Redesigning a nanobody against a Microbispora acyl carrier protein

The surface this nanobody covers is a mostly helical face of an acyl carrier protein from Microbispora. Hydrophobic side chains line much of it, with serines toward one end and charged residues toward the other.

Target sequence: MDVDALVERINDFIGRHAGHAPESIDTDIFEQGYVSSIFSVNILTWVEKTFGLEVLSEDLRIDNFRTVRSIADFIERKQAASATQ

Starting nanobody: QVQLVESGGGLVQAGGSLRLSCAASGYTFRIGAMGWYRQAPGKERELVAGISTIFNITYYADSVKGRFTISRDNAKNTVYLQMNSLKPEDTAVYYCAAVLYTPDADEYWGQGTQVTVSS

Co-folded model of the target and the binder:
Amino acid sequence: MDVDALVERINDFIGRHAGHAPESIDTDIFEQGYVSSIFSVNILTWVEKTFGLEVLSEDLRIDNFRTVRSIADFIERKQAASATQ
Amino acid sequence: QVQLVESGGGLVQAGGSLRLSCAASGYTFRIGAMGWYRQAPGKERELVAGISTIFNITYYADSVKGRFTISRDNAKNTVYLQMNSLKPEDTAVYYCAAVLYTPDADEYWGQGTQVTVSS
């Protein structure tokens, strides 16, 4: 998937929850209050369902989900890993 | 199925403290996050404090930062809300909530416990 398209989808998802999109793709969405720690579960389930990915226990690092950019990078890495199988 | 039972609410003088407890039972293996919401008469329910068991991070509403502390006892499947320096504005029904790490992010709610802070 095109990275710009991924970023737009992630921005839309977070923006629907927070009421407005993060200021930039590098904004820390937890520290800046765009999402609560509880919403972290919703982010994980949304990523798995929308992109058909399996999030493994070793993937459960907040740095993978802290920003729109990190979420996009994570999805891209998981999609590439799935394609080589 | 997850059941949540709150306790610890009551009447307290302004400046006082209360500790709320929320005991989870049933299918607790999949709980990914727990938190405390509150609803005062005529107001919308708001998230007060949350804890992610997945990322081990916490959240506090600005109105309670520095006064309230959320913690978890994994052995008892219990989440606590220590409420210090209580204000009349903290008067509300406090609800415990849990979100499961399942495909639908299923939510479960407790019955609520009243906290009343008198001036």

Nothing here is measured at the bench: every structure and outcome comes from computer prediction. Residues are numbered sequentially along each chain, not by an antibody scheme, and CDR1, CDR2 and CDR3 are the nanobody's binding loops. Each round makes a swap in the binder and compares the result with the reference, the best design so far.

Round 1. T53 in CDR2 has no steady contact with the target. Should I expect T53I to boost binding? Prediction: No, expect about the same binding. The isoleucine makes no lasting contact either, while binder F55 loses target L44 and binder Y101 loses target V41. Those losses seem to cost little, and the starting design remains the reference.

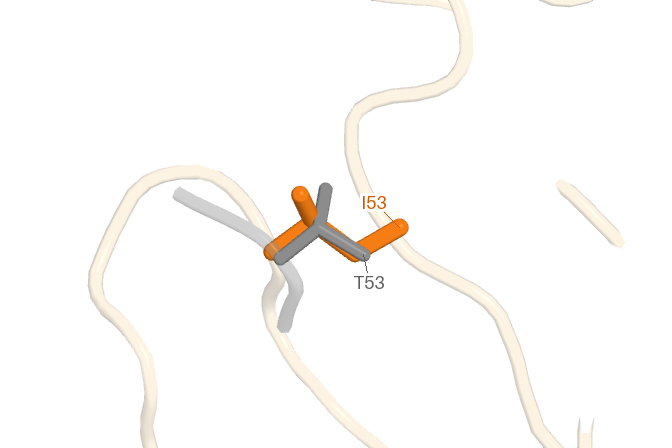
T53I with no target residue near enough to draw; close-ups show the old side chain in gray, the new one in orange and target residues in blue. In every panel, a dashed line is a polar contact in that particular model; the discussion ignores those that don't recur across predictions.

Round 2. A105 in CDR3 only grazes target N42 and T45. Does modelled binding rise after A105R? Prediction: No, it falls sharply. The variant cannot be placed reliably on the target, so its contacts are unknown. A long, charged arginine may be hard to fit where alanine sits beside the helix. The swap is dropped.

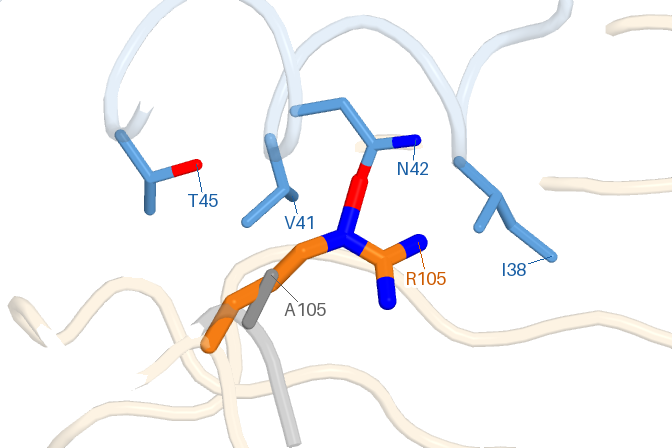
A105R beside target I38, V41, N42 and T45.

Round 3. F55 in CDR2 rests against target S40, L44, L60, R61, I62 and F65. Is the F55L variant predicted to bind more strongly? Prediction: Yes, it appears to bind more strongly. Leucine keeps S40, L60, R61 and F65 but gives up L44 and I62, and neighbouring binder I54 trades target L60 for V41. A smaller hydrophobic side chain may let the loop settle more comfortably into this patch. F55L enters the reference.

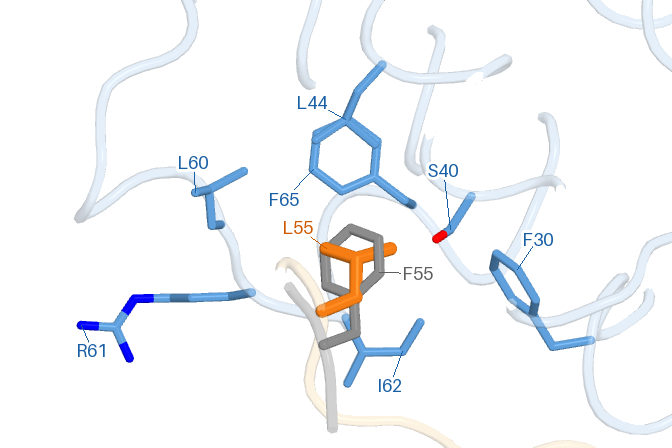
F55L among target F30, S40, L44, L60, R61, I62 and F65.

Round 4. R30 in CDR1 makes no lasting contact with the target. Should R30S be avoided? Prediction: Yes, computed binding drops. Serine also stays clear of the target, and binder Y101 loses its contact with target V41. An indirect effect on loop shape or overall charge is possible, but the contacts do not settle the cause. R30 stays.

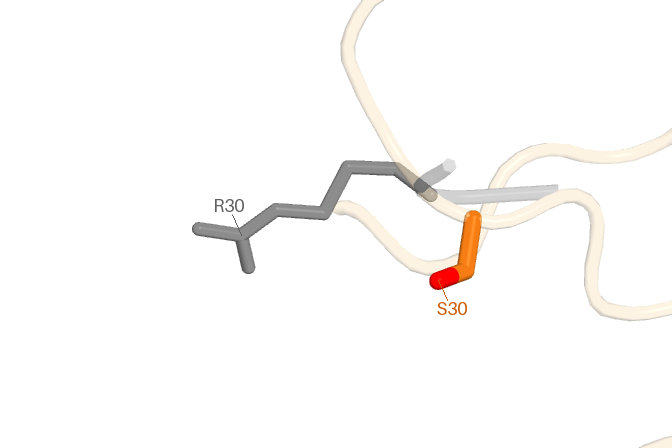
R30S, with no target residue close enough to be shown.

Round 5. G32 in CDR1 just brushes target V41. Where should the G32Q variant stand against the reference in predicted binding? Prediction: Far below it. No dependable binding arrangement emerges. Glycine has no side chain and permits unusual backbone angles, so glutamine could either crowd the target helix or distort the loop. The reference keeps its glycine.

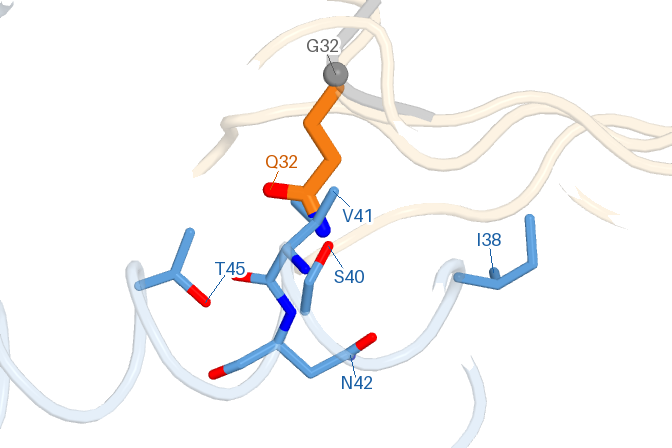
G32Q overlaid on the reference pose, near target I38, S40, V41, N42 and T45.

Round 6. A33 in CDR1 sits against target I38. Does the A33Y variant lose predicted affinity? Prediction: Yes, a great deal of it. Tyrosine touches target S37 as well as I38, but binder L47 loses I38 and binder Y101 loses target V41. The ring probably takes up room needed for the surrounding residues to close on the helix. The swap is set aside.

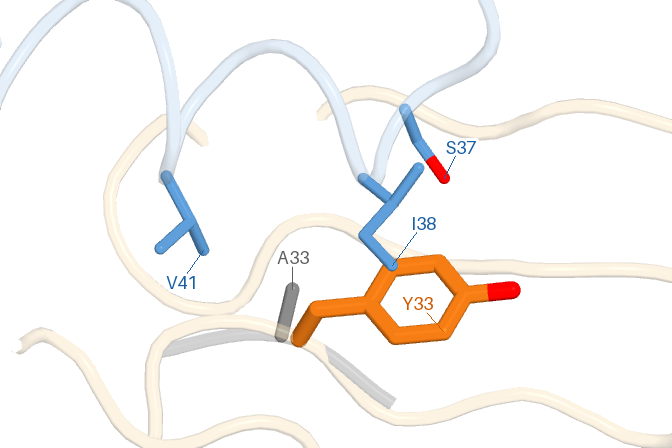
A33Y next to target S37, I38 and V41.

Round 7. L100 in CDR3 makes only glancing contact with target V41. Should I expect L100D to boost binding? Prediction: No, expect a steep decline. Aspartate grazes V41 just as leucine does, so the contacts do not explain the result. Leucine may help support CDR3 from within the nanobody, a role that a short, charged side chain would fill poorly. L100 is retained.

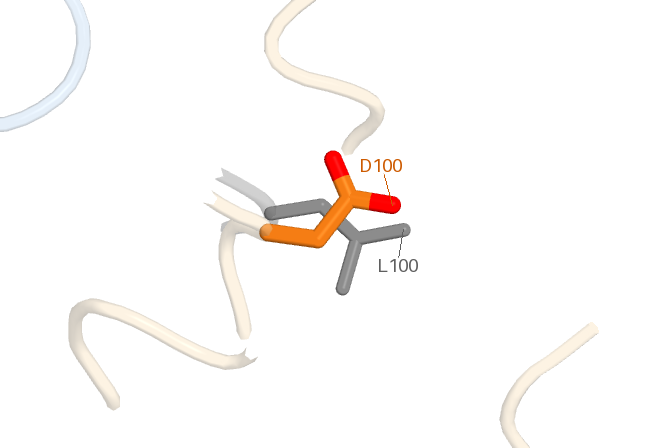
L100D, with no target residue within drawing range.

Round 8. V99 in CDR3 lies against target I38 and V41. Does modelled binding rise after V99I? Prediction: No, it stays about flat. Isoleucine meets the same residues. Both side chains are branched and hydrophobic, and this spot seems to accept the extra carbon without rewarding it. The reference keeps valine.

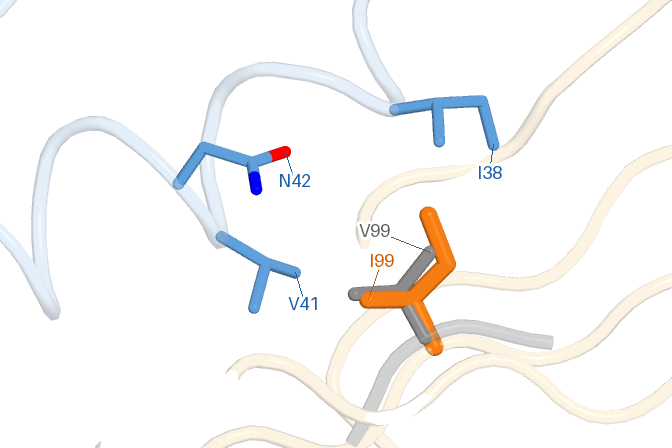
V99I alongside target I38, V41 and N42.

Round 9. Binder A33 has its methyl group against target I38. Is the A33M variant predicted to bind more strongly? Prediction: No, it appears to bind far more weakly. The modelled complex is too uncertain to read contacts from. Flexible methionine fares badly just as the rigid tyrosine ring does, which suggests that this position is short of space. Alanine stays.

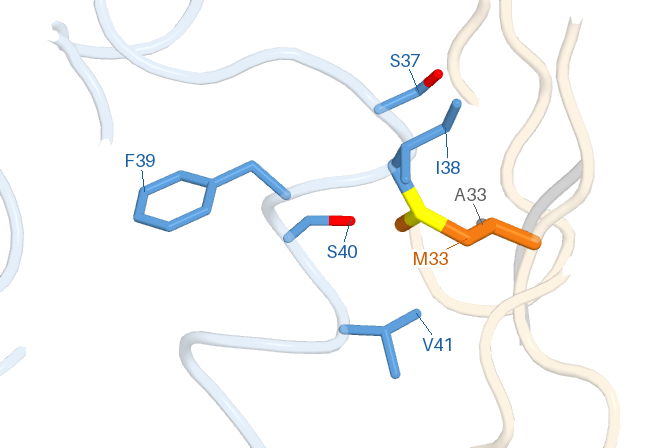
A33M with target S37, I38, F39, S40 and V41.

Round 10. I57 in CDR2 nestles against target F30, S37 and I62. Should I57R be avoided? Prediction: Yes, computed binding drops heavily. The variant finds no trustworthy position on the target. Arginine would bring a positive charge to the hydrophobic F30 and I62, with target R66 also nearby, and that is probably a poor match. The swap is discarded.

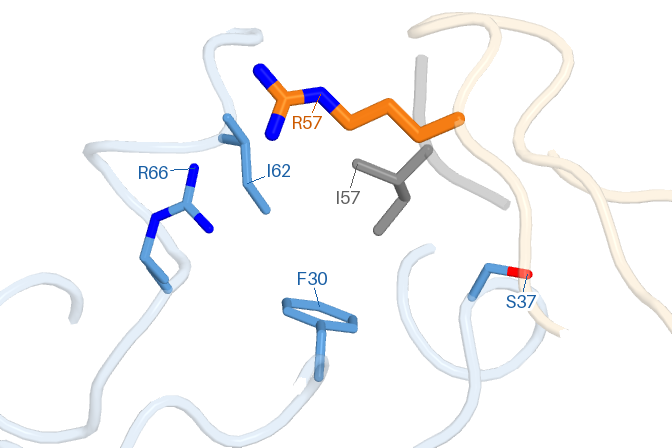
I57R overlaid on the reference pose, near target F30, S37, I62 and R66.

Round 11. Binder I57 again spans target F30, S37 and I62. Where should the I57T variant stand against the reference in predicted binding? Prediction: Far below it. Threonine holds on to S37 but no longer reaches F30 or I62, and binder Y101 loses target V41. It is branched like isoleucine, yet shorter and more polar. Together with the arginine result, this points to a need for hydrophobic bulk here, and I57 remains.

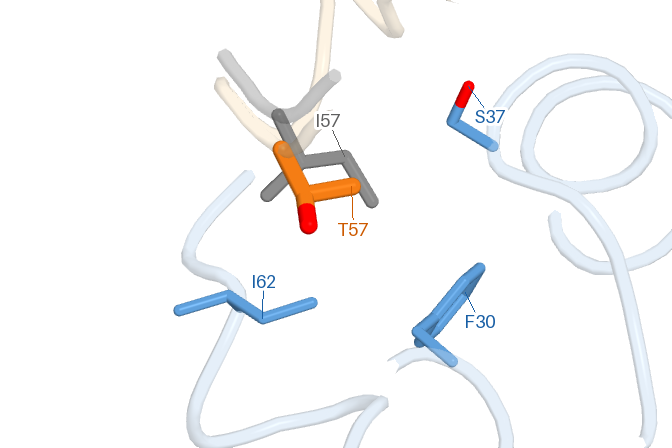
I57T facing target F30, S37 and I62.

Round 12. Y101 in CDR3 lies along target V41, L44, T45 and E48, and forms a hydrogen bond with E48. Does the Y101G variant lose predicted affinity? Prediction: Yes, the loss is large. No credible docked arrangement remains. Glycine removes both the ring that covers the helix and the hydroxyl that can pair with glutamate, and it may loosen the loop too. This swap cannot separate those effects. Tyrosine is kept.

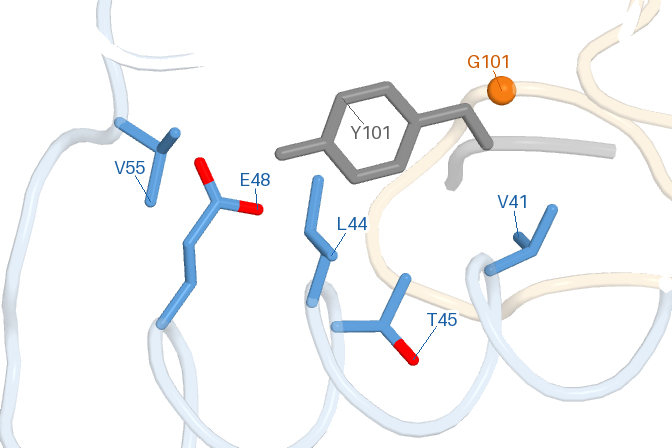
Y101G overlaid on the reference pose, near target V41, L44, T45, E48 and V55.

Round 13. T58 in CDR2 only skims target S37. Should I expect T58V to boost binding? Prediction: No, expect little change. Valine has much the same shape and makes the same faint contact, so the threonine hydroxyl seems to matter little to the interface. The reference is unchanged.

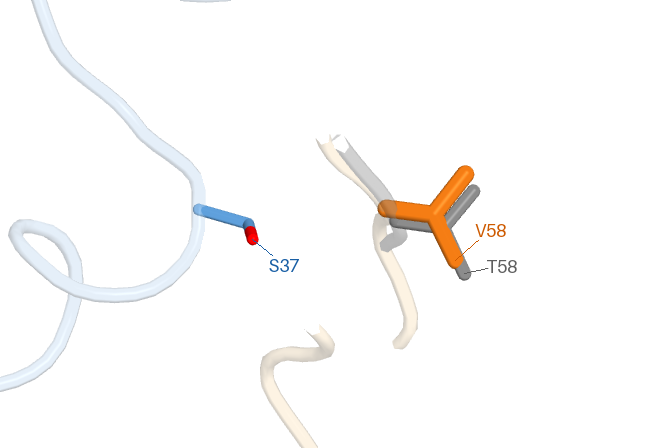
T58V near target S37.

Round 14. Y59 in CDR2 leans on target S36. Does modelled binding rise after Y59S? Prediction: Yes, it rises. Serine touches both S36 and S37, and hydrogen bonds link it to the side chain and backbone of S37. In the binder's framework, Y37 takes over from L47 against target I38. A small polar residue probably lets this strand approach the target's serines more closely. The reference now carries F55L and Y59S.

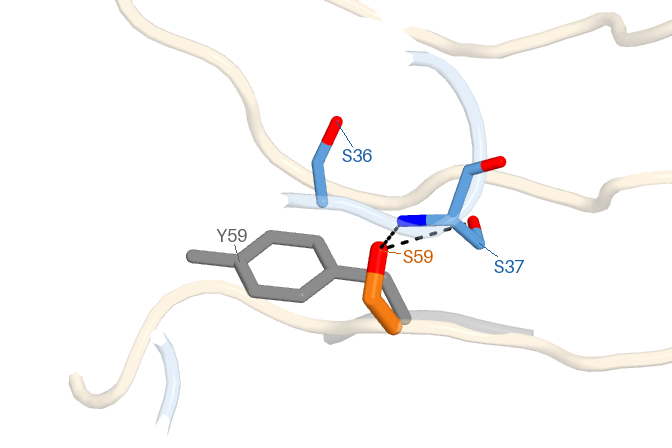
Y59S beside target S36 and S37.

Round 15. L55 in CDR2 now contacts target S40, L60 and F65. Is the L55F variant, with the original residue restored, predicted to bind more strongly? Prediction: No, it appears to bind more weakly. Phenylalanine adds target L44, R61 and I62, and binder I54 shifts from target V41 to L60. Binder D104 gains a salt bridge to target K49, while binder P103 loses a backbone hydrogen bond to it. As in round 3, fit seems to matter more than how much the side chain touches. Leucine stays.

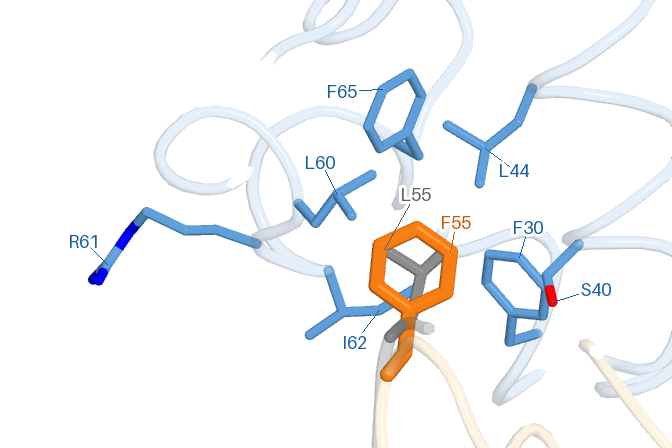
L55F among target F30, S40, L44, L60, R61, I62 and F65.

Round 16. T53 in CDR2 still has no steady target contact, in a reference that now includes L55 and S59. Should T53I be avoided? Prediction: No, it boosts computed binding. Isoleucine gains no lasting contact, so the interface offers no direct explanation. It might steady the altered CDR2 loop. The same swap is neutral in round 1, which suggests that its value depends on the residues around it. T53I joins the reference.

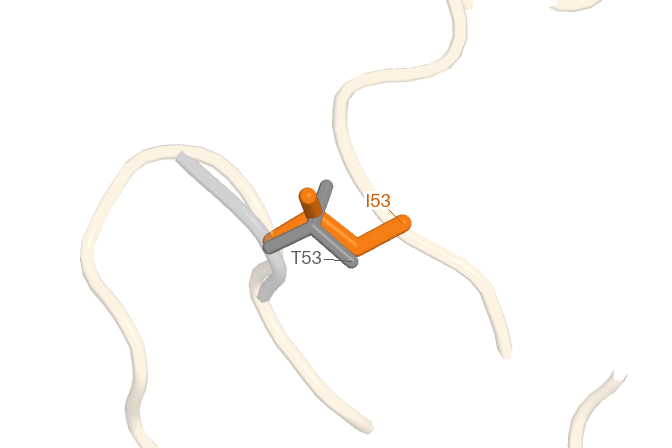
T53I, with no target residue lying close enough to appear.

Round 17. S59 in CDR2 touches target S36 and S37 and hydrogen-bonds with S37. Where should the S59Y variant stand against the reference in predicted binding? Prediction: Below it. Tyrosine keeps only S36. Binder Y37 and V99 lose target I38, and binder Y101 loses target V41. In exchange, binder L47 meets I38, binder A105 meets target N42, and binder D104 forms a salt bridge with target K49. These gains apparently do not make up for the lost hydrogen bonds and packing. Serine stays.

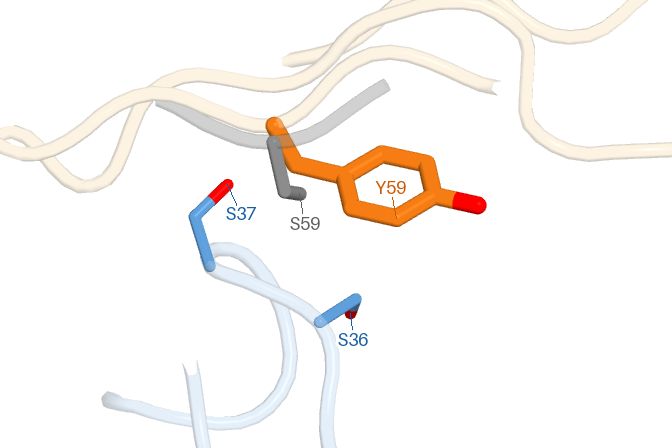
S59Y beside target S36 and S37.

Round 18. Binder S59 sits against target S36 and S37, hydrogen-bonded to the latter. Does the S59N variant lose predicted affinity? Prediction: No, affinity is roughly preserved. Asparagine touches the same residues and keeps the hydrogen bonds to the side chain and backbone of S37. The position seems to suit compact polar residues beyond serine alone. The reference keeps S59.

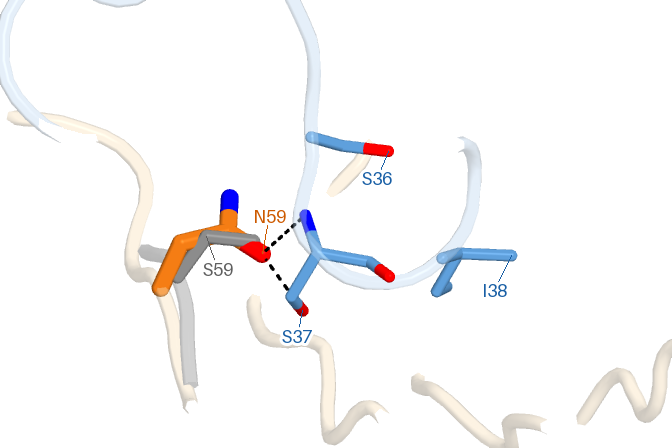
S59N near target S36, S37 and I38.

The best design overall is the one from round 16, carrying T53I, F55L and Y59S. It is predicted to bind far better than the starting nanobody, and its interface is modelled with confidence.

Final nanobody: QVQLVESGGGLVQAGGSLRLSCAASGYTFRIGAMGWYRQAPGKERELVAGISIILNITSYADSVKGRFTISRDNAKNTVYLQMNSLKPEDTAVYYCAAVLYTPDADEYWGQGTQVTVSS

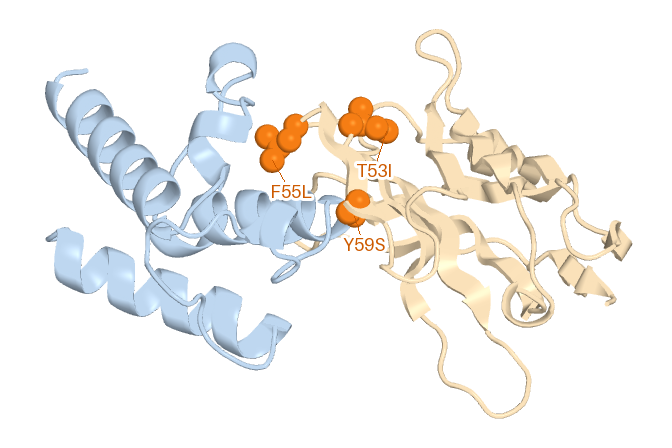
The whole final complex, with the target in pale blue, the binder in pale orange and the side chains changed from the start as orange spheres.

What does this target want from a binder? The predictions favor close hydrophobic packing with well-placed hydrogen bonds at its edges. Around target S36 and S37, they favor serine or asparagine at binder position 59. The backbones of binder G50 and I51 also hydrogen-bond to S37, and binder S52 to target S40, though no round changes those residues.

On the hydrophobic patch, the predictions favor isoleucine at binder position 57, against target F30 and I62, and leucine over phenylalanine at 55, against target L60 and F65. Along the helix, they favor a small alanine at 33 against target I38, valine or isoleucine at 99 against target I38 and V41, and tyrosine at 101 to cover target V41, L44 and T45 and hydrogen-bond with E48. Isoleucine at binder position 53 helps only in the later background, without a steady target contact.

The predictions weigh against enlarging binder G32 or A33, putting arginine at 105, making 57 polar or charged, and stripping away the side chain of Y101. They also favor keeping binder R30 and L100, although neither makes much contact with the target.